A tryptophan on a strand of the target, actin-depolymerizing factor 5-like from Haliotis, lies where a strand and a helix of this 94-residue minibinder both reach it.

Target sequence: MPITIKIEEECFQAHASQAAGNAQWTVYRITNDNRIVMESQKARCFSVEDTIGMAGDSINAKVKSLWHQLVHSLPDEDGRYVMFDYVKLQKDATWSRACSFVFWLPKEANPESKSIYTAGKDTFKAALNTS

Starting binder: LSLIDSEEVEEALEAGANVVIFDFDDDEDIDSEEDIEELLSIFSFFVESILEKYGKSRVKVYEKYNDDGEKEVLFFELESDEDGKIIVFFALNP

That tryptophan is target W104. The binder's first strand pairs with target F101, F103 and L105, while its second helix lies along the target helix bearing K64, W67 and V71. All structures and binding outcomes here come from computation, not experiment. Each trial swaps binder residues in the reference, the best design so far, and the partners named for them belong to the target.

## Trial 1: V20I + K53R + G84E

Binder V20 and K53 both rest on target W104. K53 also touches V71, hydrogen-bonds to the L74 backbone and pairs with D76, while G84 has no steady partner. The swaps are predicted to stabilize the complex and are carried forward. I20 stays on W104, E84 reaches K107, and R53 adds H72 and the V71 backbone. Arginine's extra hydrogen-bond donors may help, though no swap is isolated.

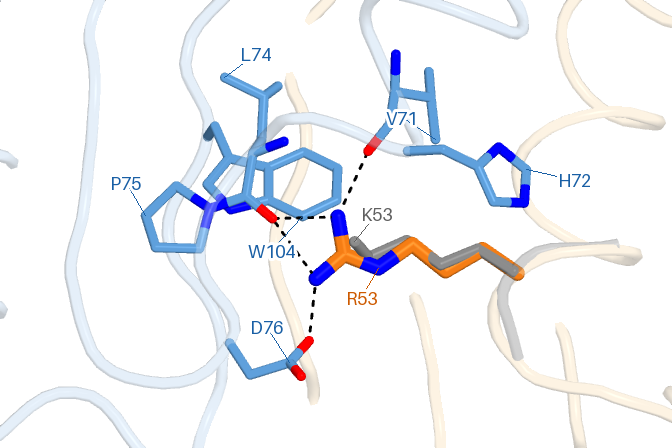
K53R beside target V71, L74, D76 and W104, with the old side chain gray, the new one orange and the target blue. The close-ups each come from a single predicted structure, whose polar contacts are dashed; the description keeps to bonds found in a majority of the models.

## Trial 2: V9S + N18H + D35A

V9 sits against target F103 and T118, N18 touches P106 and bonds to the K107 backbone, and D35 forms a salt bridge with K91. Predicted affinity decreases sharply. S9 and A35 have no steady partners, and H18 loses the hydrogen bond. Each loss could contribute.

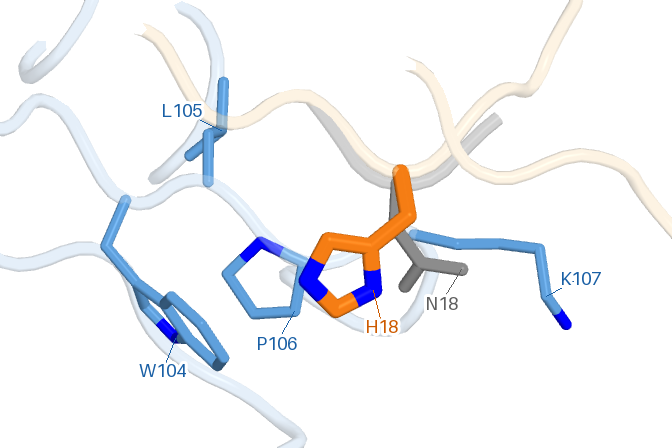
N18H near target P106 and K107.

## Trial 3: E28Q + F46I + E52H

E28 contacts target Q90 and K91, F46 nestles among V63, W67 and Y86, and E52 hydrogen-bonds to H68. The variant underperforms in silico. Q28 disengages, H52 touches H68 without bonding, and I46 keeps only W67. Isoleucine may be too short to span this hydrophobic patch.

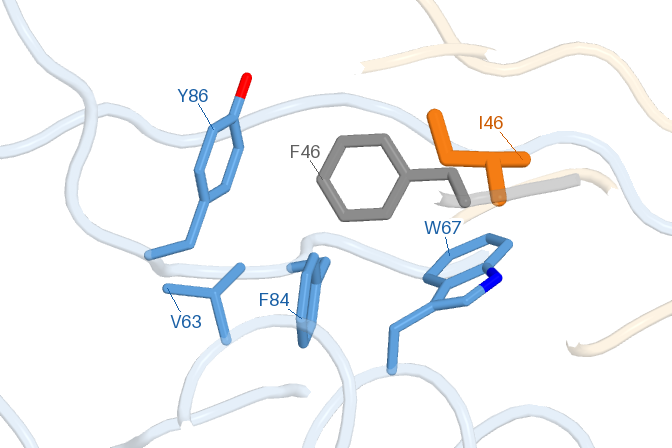
F46I with target V63, W67 and Y86.

## Trial 4: N18S + Y54F

N18 lies by target P106 and K107, and Y54 leans on W104. Predicted affinity increases, making this the reference. The smaller S18 preserves the bond to the K107 backbone, F54 stays on W104, and binder I50 picks up W67. These contacts do not clearly explain the gain.

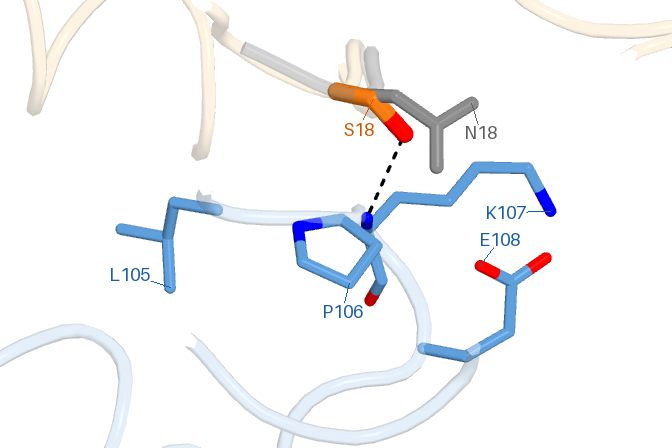
N18S beside target P106 and K107.

## Trial 5: S6H + D23Y + E48R

S6 hydrogen-bonds to the target's T118 backbone, and D23 and E48 form salt bridges with K125 and K64. The combination is predicted to be deleterious. Y23 maintains the strand pairing, but those three side-chain links disappear. R48 also brings a positive charge toward K64, which is probably unwelcome.

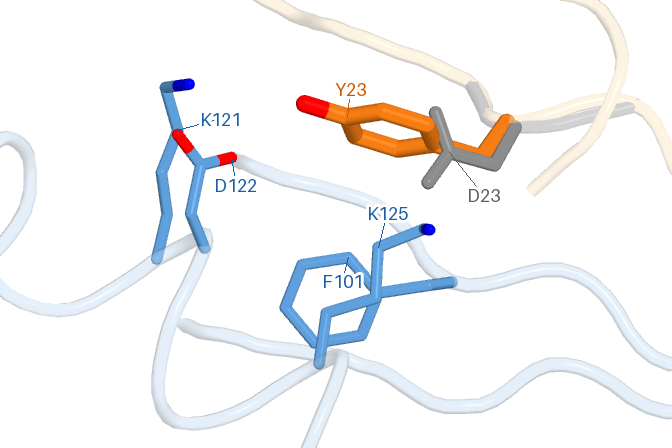
D23Y near target F101 and K125.

## Trial 6: S6G + E48H + R53D

S6 bonds to target T118, E48 pairs with K64, and R53 contacts V71, H72, L74, D76 and W104. This design is expected to be a much weaker binder. G6 and H48 only graze their partners. D53 bonds to H68 and H72 but abandons D76 and W104, and binder F54 also leaves W104. A short acid seems poorly suited to a site containing D76.

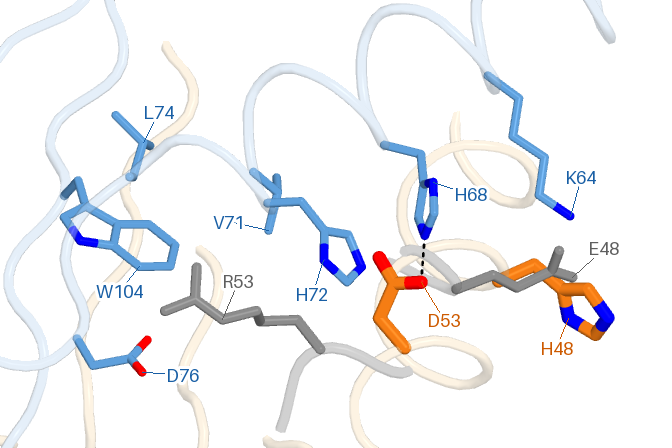
R53D + E48H with target K64, H68, H72, D76 and W104.

## Trial 7: D5Q + S18R

D5 brushes target K121, while S18 touches P106 and bonds to the K107 backbone. The pair is predicted to destabilize the complex substantially. Q5 has no steady contact, and R18 trades the backbone bond for a salt bridge with E108. An exposed charge pair may be a poor substitute.

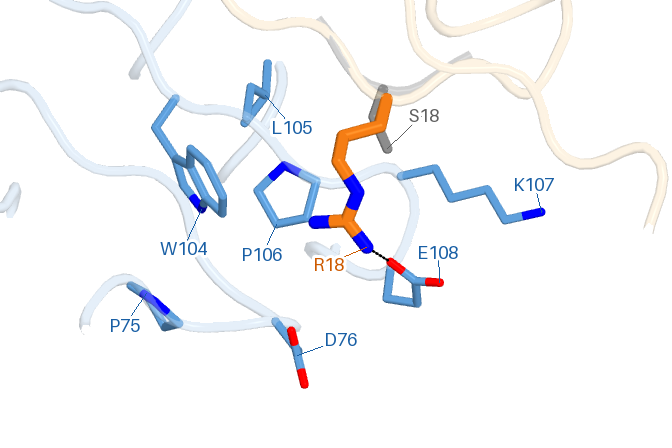
S18R near target P106, K107 and E108.

## Trial 8: L13A + S18P + I20T

L13 lies against target L105 and K114, S18 against P106, and I20 against W104. The variant underperforms badly in silico. It yields no reliable bound arrangement, so its contacts cannot be read. Plausibly, alanine and threonine remove hydrophobic surface while proline distorts the pairing strand.

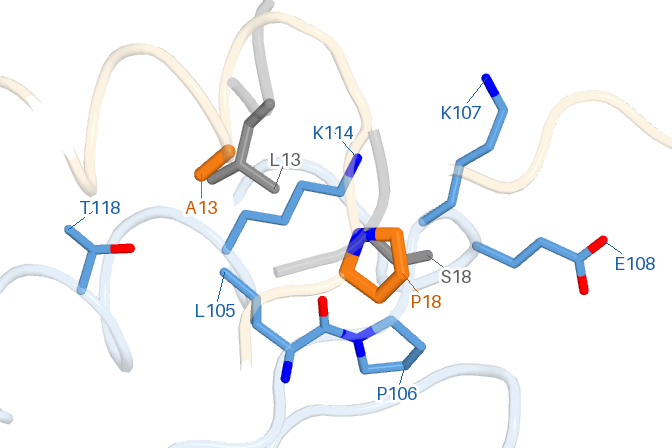
S18P + L13A with target L105, P106, K107 and K114.

## Trial 9: S18W + F22L

S18 bonds to the target's K107 backbone, and F22 sits among W67, Y86, S100 and V102. Predicted affinity decreases steeply. W18 touches W104, P106 and K107 but lacks the hydrogen bond, as histidine and arginine did. L22 loses Y86 and S100, suggesting that leucine underfills this space.

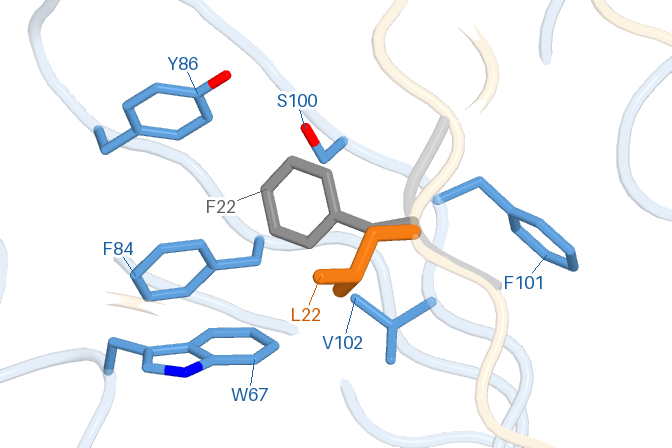
F22L among target W67, Y86, S100 and V102.

## Trial 10: F46V + R53K + E84L

F46 touches target V63, W67 and Y86, R53 bonds to the V71 and L74 backbones, and E84 meets K107. The swaps are predicted to destabilize the complex. V46 retains only W67, K53 drops the V71 bond, and L84 has no steady partner. Shrinking position 46 again looks costly, though it shares the blame.

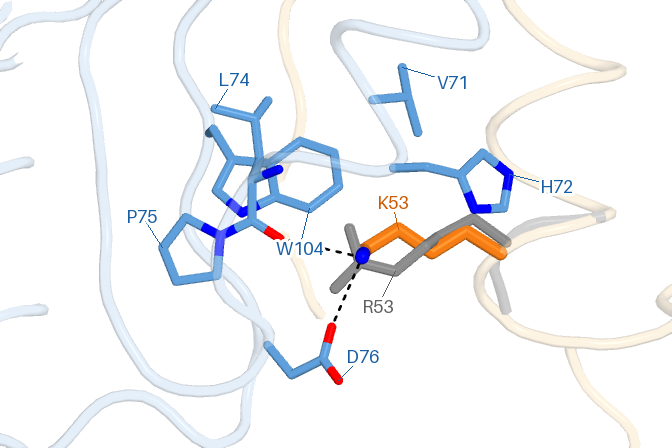
R53K beside target V71, L74, D76 and W104.

## Trial 11: I21M + S49E + R53K

I21 rests on target F103 and K121, S49 touches H68, and R53 spans V71, D76 and W104. A weaker binder is expected. M21 and K53 preserve their contacts, and E49 adds K64, W67 and a bond to H68. Binder S6 loses its T118 bond and E48 loosens against K64, but the cause remains unclear.

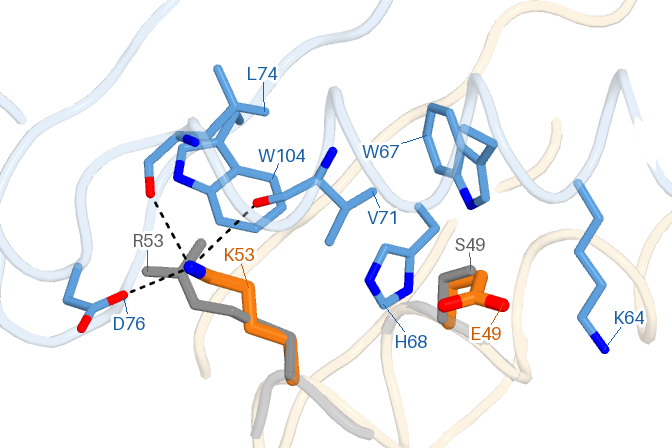
R53K + S49E with target K64, W67, H68 and D76.

## Trial 12: D5S + D25Y + F54Y

D5 grazes target K121, D25 skims Y86, K88 and A98 to S100, and F54 rests on W104. The design outperforms the reference in silico and replaces it. S5 remains peripheral, Y25 bonds through its backbone to K88, and the restored Y54 now hydrogen-bonds to D76. Either new bond might account for the gain.

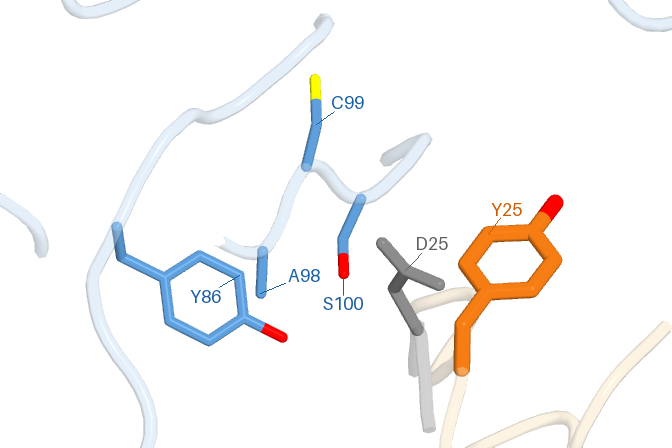
D25Y near target Y86, A98, C99 and S100.

## Trial 13: D23T + E48L + I50K

D23 and E48 pair with target K125 and K64, and I50 leans on V71. The set is predicted to be strongly deleterious. Both salt bridges vanish, K50 leaves V71 and merely brushes D76, and the binder shifts position. Charging a hydrophobic contact probably compounds the loss of the acids.

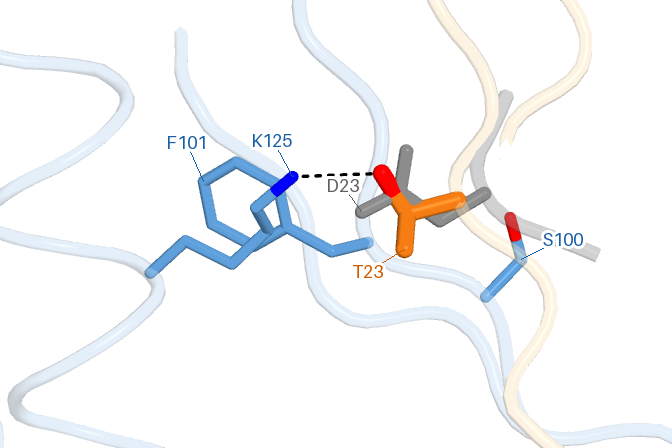
D23T with target S100, F101 and K125.

## Trial 14: I42E + S49E

I42 has no steady target partner, and S49 touches H68 and V71. Predicted affinity decreases. E42 gains a salt bridge with K88, while E49 gives up V71 for K64, W67 and a bond to H68. The new contacts do not explain the decline, though burying charge may carry a cost.

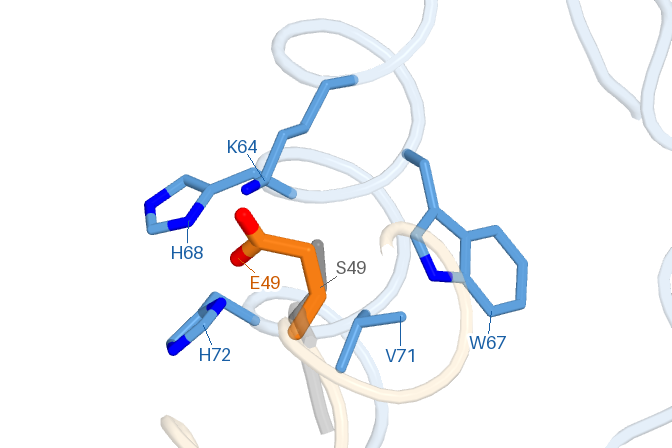
S49E beside target K64, W67, H68 and V71.

## Trial 15: Y25P + F46M

Y25 bonds through its backbone to target K88, and F46 touches W67 and Y86. The result underperforms in silico. P25 contacts A98 instead, and binder D26 loses its K88 salt bridge. M46 misses Y86, as isoleucine and valine did, hinting that an aromatic ring fits best.

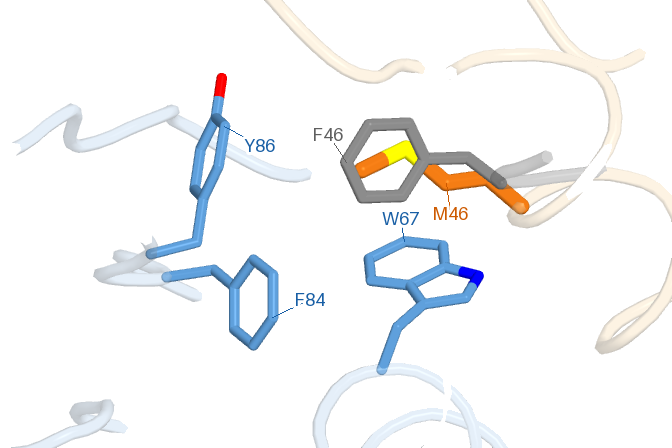
F46M near target W67, F84 and Y86.

## Trial 16: F22I + S49E

F22 contacts target W67, Y86, S100 and V102, and S49 meets H68 and V71. This variant is expected to be a weaker binder. I22, like leucine, loses Y86 and S100. E49 forms a salt bridge with K64, but both it and binder I50 leave V71. Lost packing likely outweighs the added charge pair.

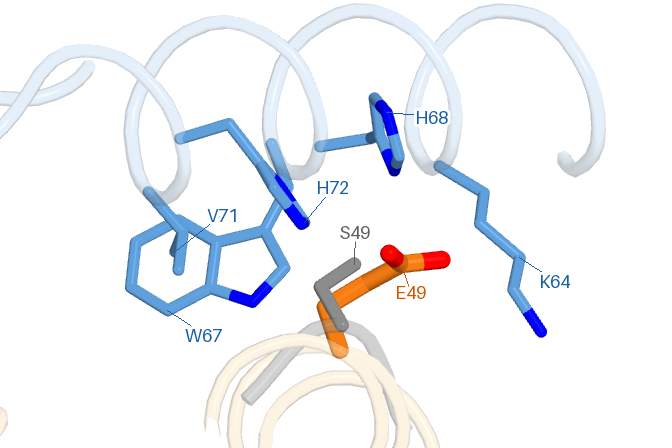
S49E with target K64, W67, H68 and V71.

## What the target wants

The best design comes from trial 12. It carries D5S + N18S + V20I + D25Y + K53R + G84E, has a confidently modelled interface, and is expected to be a much stronger binder than the start.

Final binder: LSLISSEEVEEALEAGASVIIFDFYDDEDIDSEEDIEELLSIFSFFVESILERYGKSRVKVYEKYNDDGEKEVLFFELESDEDEKIIVFFALNP

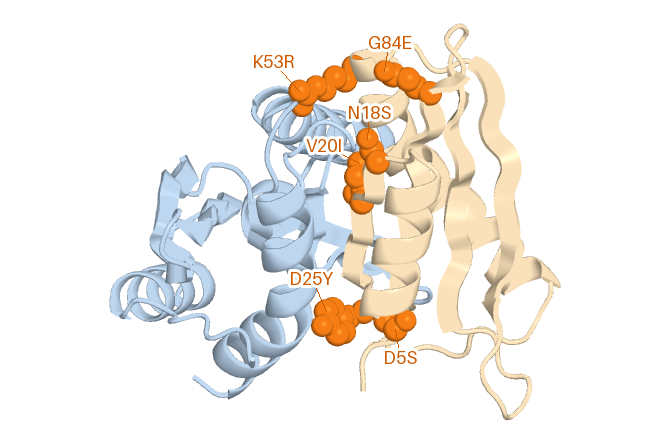
The final complex, with the target pale blue, the binder pale orange and side chains that differ from the start as orange spheres.

Swaps were always combined, so single-position preferences are inferences. The predictions favor a binder strand, residues 19 to 23, paired with target F101 to L105 and supported by hydrophobic V9, L13 and I21. They favor phenylalanines at binder 22 and 46, against target W67 and Y86, and a hydrophobic residue at 50, against V71. Around target W104 they favor I20, R53 and Y54, the last two also engaging D76.

At the rim, binder acids at 23, 26, 35 and 48 complement target K125, K88, K91 and K64, and position 18 suits a small polar residue that bonds to the K107 backbone. The predictions disfavor bulk or proline at binder 18, aliphatic replacements at 22 and 46, glutamate at 49, lysine at 50, aspartate at 53, and removal of the lysine-facing acids.